Binder design against a pyocin knob domain-containing protein

The target is a pyocin knob domain-containing protein from Enterobacteriaceae.

Target sequence: MGSENGVSVPDYDNANNIVYNGFYAGRGTSASNYADAYSPLLAMSRDARGVSQLQATTNGRLFLRGAWESAWTNWREAYTTGNTTKASDGTLKAASPVIRIVKSFESNQRNDIDEEGFTWSGVGTVNSEAEGVLITRQNVGVYVISGAASLATSGWQLLPPMDPGGMGELGIVEAEENEGGNITIRLYKRIYILSDDGEIVKTKGEPIDVPPNSWIDVRLDMPEDSIFNQKSLRIPQV

Starting minibinder sequence: MEELTIEEGVEEFKKLFVEEEEDFQKEILTQLNKEGKIEDILEELAKVRKELGFDGVNYLIDPDPETLEVSVTRL

Modelled complex:
């Protein structure tokens, strides 16, 4: 229980009332306005008007918010190595679960495709959060993902193969969620039409496979019974 | 290639898309694609073409993402 200046927090199950320096914990299902009701909270207060709060959760996430005169911001999650991934061009993206698709293991020229917890599953790699996903190549430029619930419902979903030297996108990629729960990824050559009215139009060419120096990124939502979602469940200890 | 006047741009357009042999067009655009300049040069050519009022002809420019070779097809 946190207290400062001889004043106790009368209802620390409501994180909005925690305006004094200290370490606090709500009582699980009775806790409100915590980022995670089952994790400790650190409050930092200059005075009761200006307060910030941190939660480092029991599953390794980091949240912060602040208030001035009881006007609280929303909780914001910091990016960590546990919720980011590297795209084909080397930039960090919000992620988990993520897969990387190539034409085949044998055609791949990228040594970094299986770094940072990615492991091979068919014609691509999956991170630990996407364990159980299988990627198969059906045809030229057609890849089928099984074992996921859907494409991610928030944030980014799909990144085309990108040149690691910074020359840009190497194709046009599309995704379709099938009735059977599989996801079909299609990759096309990017071509240009120089029109008679002086416009340049980028358009889809023929289907192509992923170029050897690149990969397609896909961000997914996993089934409730997946290892990822089982680890993320908050279960009260009795 | 140095700066292009409008007149020079017309001649380059004719060489690349209308009058030149396919091997020459492929070689020039392939080199520009390898230098990362394909979109820039196409935008310049499109500006010149619009100012000159060319009509009735579309071109398909098809760079290969593995070899970087470029082909041009008059549509």
């Amino acid at each position: 229980m946190g207290s400062e200046n001889g004043v106790s927090v009368p209802d620390y199950d409501n994180a909005n009332n925690i305006v004094y320096n200290g370490f606090y914990a709500g009582r699980g299902t009775s806790a409100s306005n915590y980022a995670d009701a089952y994790s400790p909270l650190l409050a930092m207060s200059r005075d009761a008007r200006g307060v910030s709060q941190l939660q480092a959760t029991t599953n390794g996430r980091l949240f912060l918010r602040g208030a001035w005169e009881s006007a609280w911001t929303n909780w914001r999650e910091a990016y960590t190595t546990g919720n980011t991934t590297k795209a084909s061009d080397g930039t960090l993206k919000a992620a988990s679960p993520v897969i990387r698709i190539v034409k085949s293991f044998e055609s791949n020229q990228r040594n970094d495709i299986d770094e940072e917890g990615f492991t091979w599953s068919g014609v691509g790699t999956v991170n630990s959060e996407a364990e159980g996903v299988l990627i198969t190549r059906q045809n030229v430029g057609v890849y089928v993902i099984s074992g996921a619930a859907s494409l991610a419902t928030s944030g980014w979903q799909l990144l085309p193969p990108m040149d690691p030297g910074g020359m840009g996108e190497l194709g046009i990629v599309e995704a379709e969620e099938n009735e059977g729960g599989n996801i079909t990824i299609r990759l096309y050559k990017r071509i240009y039409i120089l029109s008679d009215d002086g416009e340049i139009v980028k358009t889809k060419g023929e289907p192509i496979d992923v170029p050897p120096n690149s990969w397609i990124d896909v961000r997914l939502d996993m089934p409730e019974d997946s290892i990822f979602n089982q680890k993320s469940l908050r279960i009260p200890q009795v | 290639m140095e700066e292009l006047t409008i007149e020079e741009g017309v001649e380059e357009f004719k060489k690349l898309f209308v009058e030149e042999e396919e091997d020459f067009q492929k070689e020039i655009l392939t080199q520009l694609n390898k230098e990362g300049k394909i979109e820039d040069i196409l935008e310049e050519l499109a500006k010149v073409r619009k100012e000159l009022g060319f009509d009735g002809v579309n071109y398909l420019i098809d760079p290969d993402p593995e070899t970087l070779e470029v082909s041009v097809t008059r549509l």

All structures and effects on binding described here come from prediction, not from laboratory tests.

Asp23Glu and Ile41Phe in the binder, when compared with the starting design, produce tighter predicted binding. Neither position, in the second and third helices respectively, holds a steady target contact before or after. The larger phenylalanine might improve the binder's own packing, but the contacts do not explain the gain. This variant becomes the current lead.

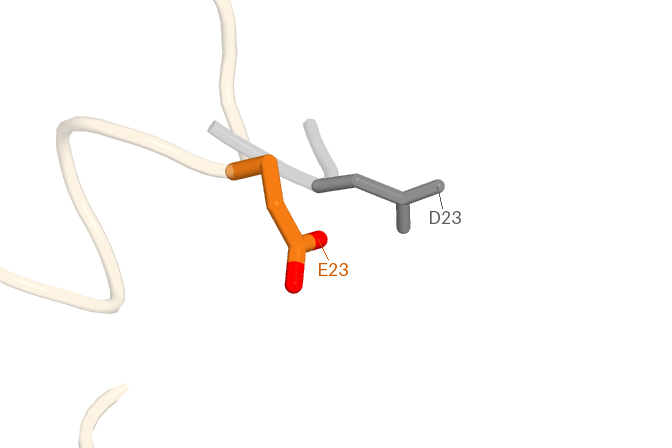
Asp23Glu, with no target residue near enough to draw; close-ups show the old side chain in gray, the new one in orange and target residues in blue. Each close-up shows one of several predicted models, with close polar atoms joined by dashes; a bond that most other predictions lack is treated as absent in the text.

When Phe17Met and Lys47Tyr are introduced into the current lead, predicted binding is weakened. Phe17, in the first helix, rests against target Leu194, a hydrophobic contact that the more flexible methionine does not keep. In the third helix, Lys47 grazes target Gly198, whereas tyrosine finds no steady partner. Binder Ala46 gains contact with target Ile200, but the pair is dropped.

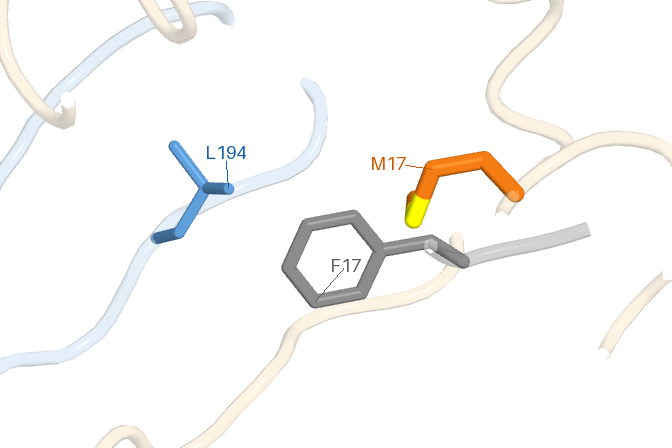
Phe17Met beside target Leu194.

Engineered into the current lead, Glu39Ile and Ile61Met loosen predicted binding. Glu39, in the third helix, forms salt bridges with target Arg190 and Lys202, and both hydrogen-bonds to and lies against Tyr192. Ile61, in the first strand, meets the same tyrosine through backbone hydrogen bonding and packing. The variant cannot be placed reliably on the target. Losing the acid or the strand-favoring branched side chain could each be responsible, and neither substitution is kept.

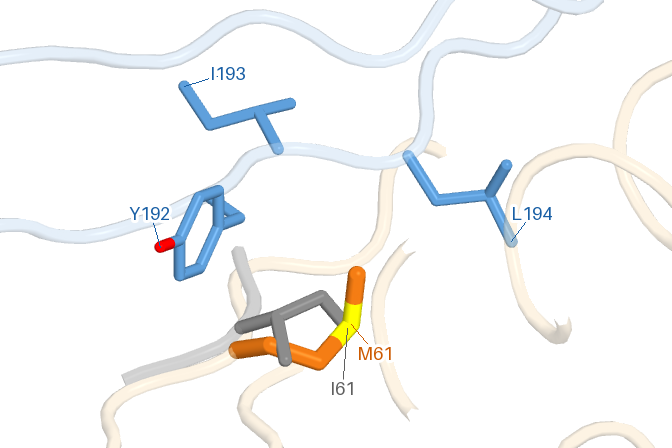
Ile61Met with target Tyr192, Ile193 and Leu194.

Lys47Tyr alone, compared with the current lead, gives looser predicted binding. The light touch on target Gly198 disappears, and binder Arg49 loses its packing against target Asp196. Tyrosine is therefore unfavorable by itself, which leaves the cost of Phe17Met in the earlier pair uncertain. Lys47 stays.

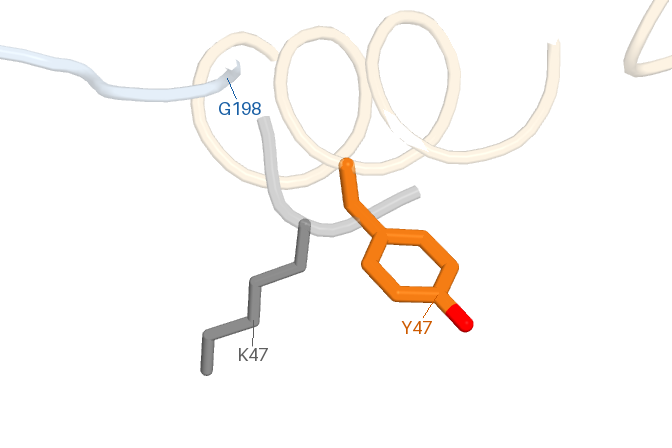
Lys47Tyr near target Gly198.

When Phe17Ser and Leu75Asp enter the current lead, modelled binding is weakened. Serine is too small and polar to cover target Leu194 as phenylalanine does, while Leu75, at the end of the second strand, has no steady target contact to lose. That makes position 17 the likelier cause, but the variant's placement is uncertain and the substitutions are not separated. Both are discarded.

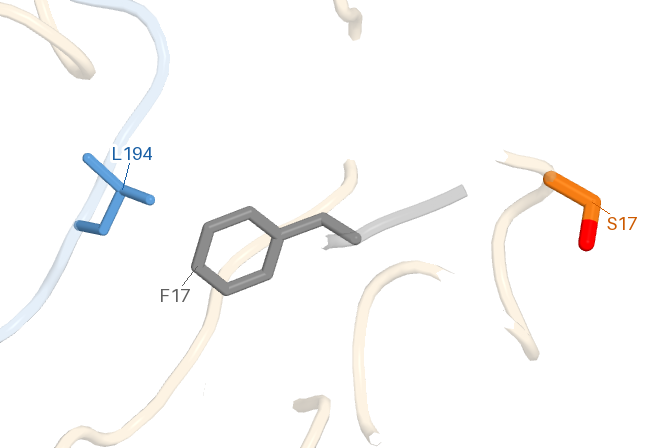
Phe17Ser beside target Leu194, with the variant laid onto the earlier design's pose.

Built into the current lead, Glu39Asp and Leu75Tyr preserve predicted binding. Aspartate keeps the salt bridges to target Arg190 and Lys202, along with the hydrogen bond and packing at Tyr192, suggesting that the acidic group matters more than its reach. Tyr75 adds only a glancing contact with target Ile193. With no clear gain, the current lead stands.

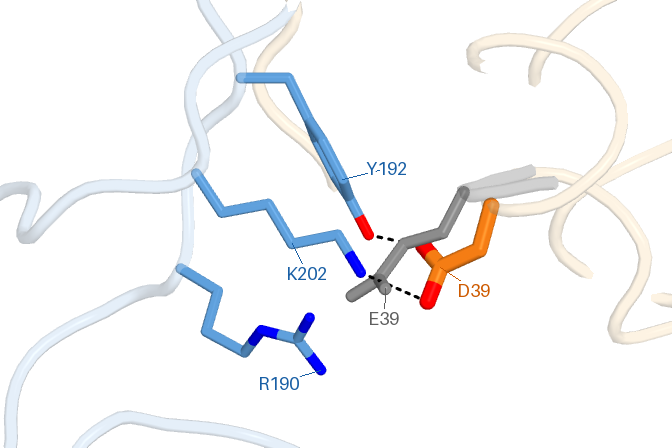
Glu39Asp with target Arg190, Tyr192 and Lys202.

Lys47Arg, set against the current lead, produces roughly equivalent predicted binding. Like tyrosine, arginine gives up the brush with target Gly198, so that contact seems dispensable. The difference may be that arginine retains the positive charge and flexibility of lysine. It is not adopted.

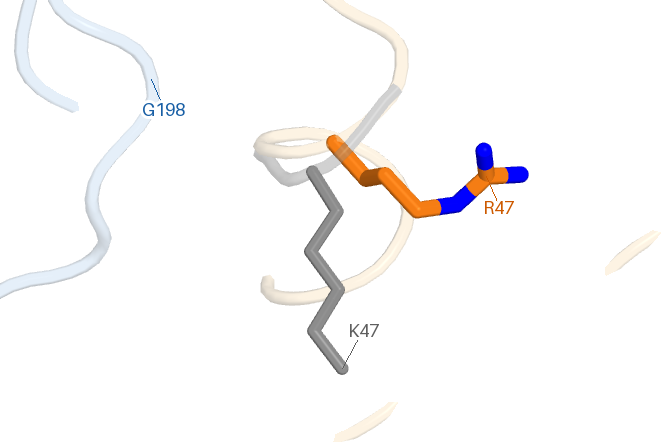
Lys47Arg near target Gly198.

When Phe54Leu and Pro65Glu are introduced into the current lead, binding is predicted to weaken. Phe54, in the loop before the first strand, only skims target Asp196. Pro65, in the loop after that strand, nestles against target Leu170, Ile208 and Pro211, a nonpolar patch better suited to a rigid ring than to a charged side chain. The variant has no dependable docked position, so this explanation is tentative and Phe54Leu may share the blame. The pair is rejected.

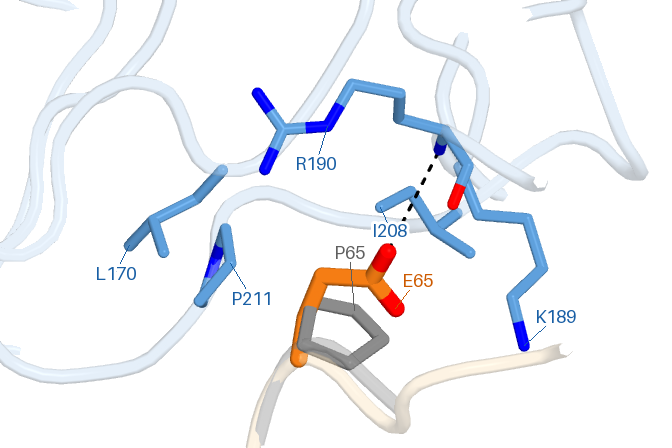
Pro65Glu with target Leu170, Lys189, Arg190, Ile208 and Pro211.

Engineered into the current lead, Arg49Phe and Tyr59Leu greatly loosen predicted binding. Arg49 reaches from the third helix to target Asp196, an acidic residue that should suit arginine better than phenylalanine. Tyr59, in the first strand, lies against target Leu194 and hydrogen-bonds with it backbone to backbone. No trustworthy arrangement emerges to show which interaction suffers, and the current lead is unchanged.

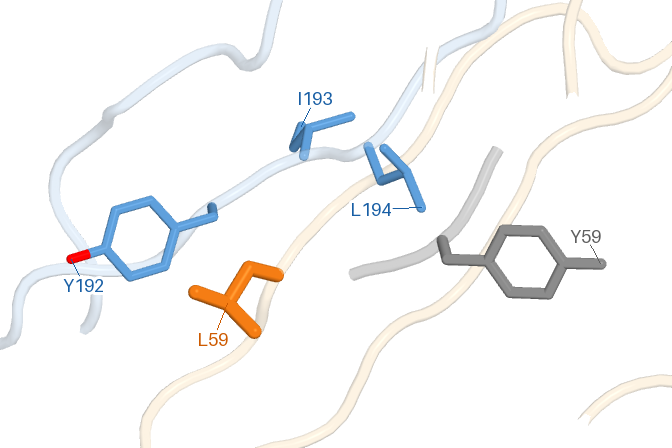
Tyr59Leu with target Tyr192, Ile193 and Leu194, the variant laid onto the earlier design's pose.

Asp55His in the binder, compared with the current lead, yields looser predicted binding. The loop residue Asp55 lies just within reach of target Asp196, and with histidine the complex is no longer modelled with confidence. Removing one of two neighboring acids might be expected to help, so simple charge pairing does not account for this result. Asp55 is retained.

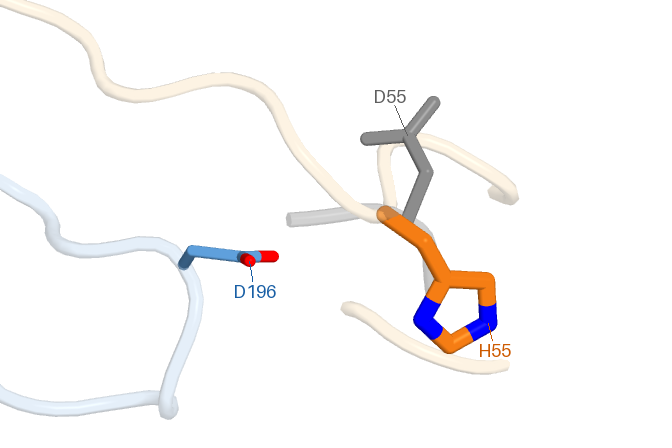
Asp55His near target Asp196.

When Asp55Ser is placed in the current lead, predicted binding is weakened. Serine keeps the faint contact with target Asp196, so the contacts offer no explanation. Since both a small and a bulky replacement do worse, aspartate may help shape the binder's own loop. It stays in place.

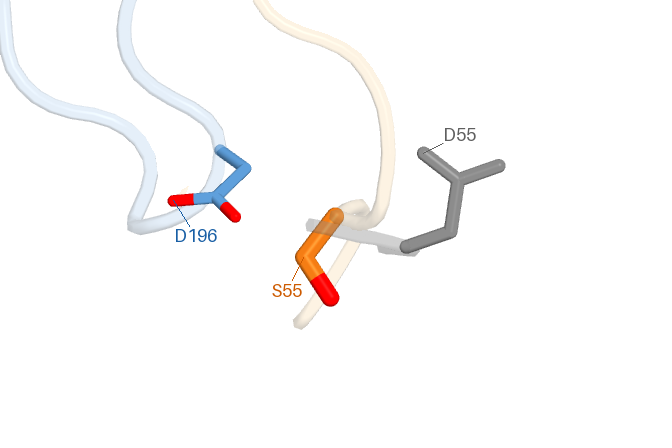
Asp55Ser near target Asp196.

Introduced into the current lead, Tyr59Leu and Asp62Glu greatly tighten predicted binding. Leu59 preserves the backbone pairing and packing with target Leu194. Glu62, on the same strand, keeps the salt bridge to target Lys189 and the contact with Ile191, though it no longer lies against the lysine. Target Arg190 trades its salt bridge with binder Glu39 for a hydrogen bond from Asn33 and packing from Pro63, while binder Pro65 leaves target Leu170.

The interface appears to resettle, although neither substitution can be credited alone. Because leucine is accommodated here, Arg49Phe becomes the likelier cause of the earlier large loss. This variant is now the current lead.

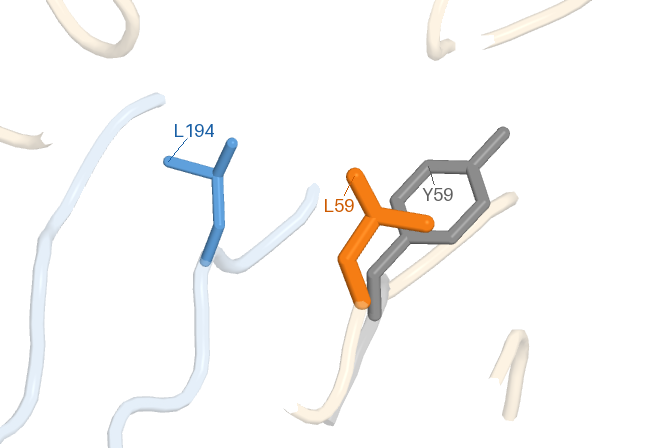
Tyr59Leu beside target Leu194.

Glu12Leu and Glu22Lys, when compared with the current lead, produce looser predicted binding. These positions, in the first and second helices, have no steady target contact in either form. Together the substitutions make the binder less negative and may disturb its helices, but the interface supplies no direct reason. Neither is carried forward.

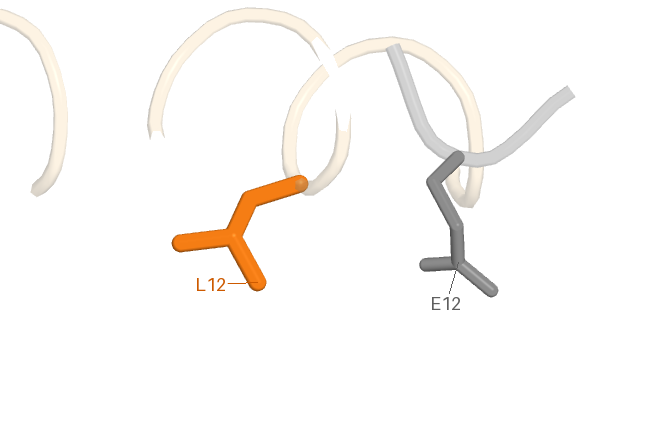
Glu12Leu, with the old binder laid onto the new pose and no target residue near enough to draw.

When Leu32Met is introduced into the current lead, predicted binding is improved. Neither side chain at this second-helix position steadily touches the target, but binder Gly56 gains a backbone hydrogen bond to target Asp196. The effect is presumably indirect, perhaps a repacking that repositions the loop. The variant takes over as the current lead.

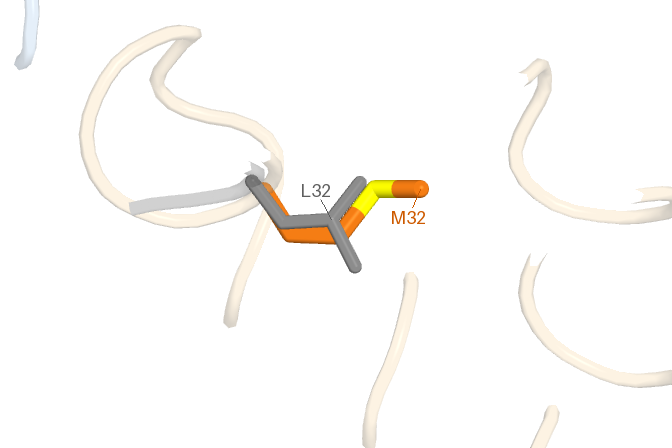
Leu32Met, with no target residue near enough to draw.

Engineered into the current lead, Glu35Gln and Leu68Gly leave predicted binding about the same. Gln35, in the second helix, picks up a marginal contact with target Gly166. In the second strand, glycine reduces the packing of Leu68 against target Met167 to a graze. Binder Pro65 regains target Leu170, while Arg49 loses contact with target Leu194. These shifts may offset one another, and the pair is not kept.

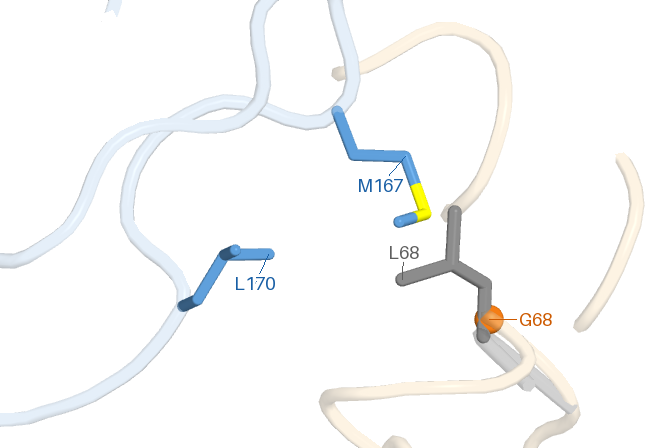
Leu68Gly with target Met167 and Leu170.

The best design overall carries Asp23Glu, Leu32Met, Ile41Phe, Tyr59Leu and Asp62Glu. Its interface is modelled with confidence, and it is predicted to bind far better than the starting design.

Final sequence: MEELTIEEGVEEFKKLFVEEEEEFQKEILTQMNKEGKIEDFLEELAKVRKELGFDGVNLLIEPDPETLEVSVTRL

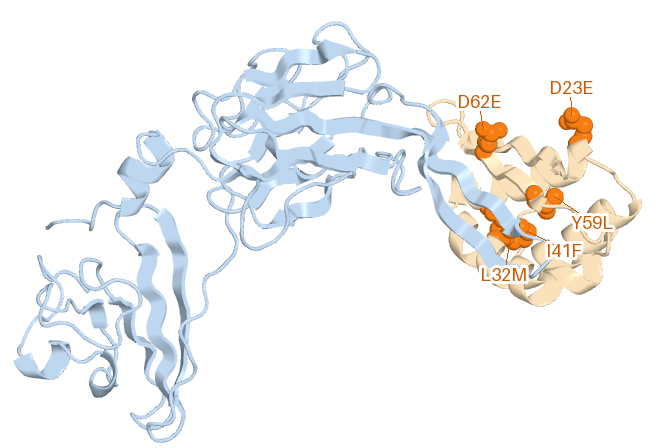
The whole final complex, with the target in pale blue, the binder in pale orange and side chains that differ from the start as orange spheres.

The predictions favor a binder that lays a strand alongside target residues 189 to 194, with positions 59 and 61 pairing backbones with Leu194 and Tyr192. Hydrophobic Leu59, Leu60 and Ile61 suit this surface, and an acid at 62 meets target Lys189. The preferred combination is Leu59 with Glu62. From the third helix, nonpolar Leu42, Leu45 and Ala46 cover target Tyr192, Leu194, Gly198 and Ile200, while an acid of either length at 39 engages Tyr192 and Lys202.

Around that center, the favored arrangement has binder Arg49, Gly56 and Asn58 at the target's Asp196 turn, Asn33 and Pro63 at Arg190, and Pro65 against Ile208. Away from firm contacts, the predictions favor Met32, Glu23 together with Phe41, Asp55 and a basic residue at 47. They argue against tyrosine at 47 and histidine or serine at 55. On the weaker evidence of paired substitutions, they also discourage removing the acids at 12, 22 and 39, replacing Phe17, making position 49 aromatic or putting a charge at 65.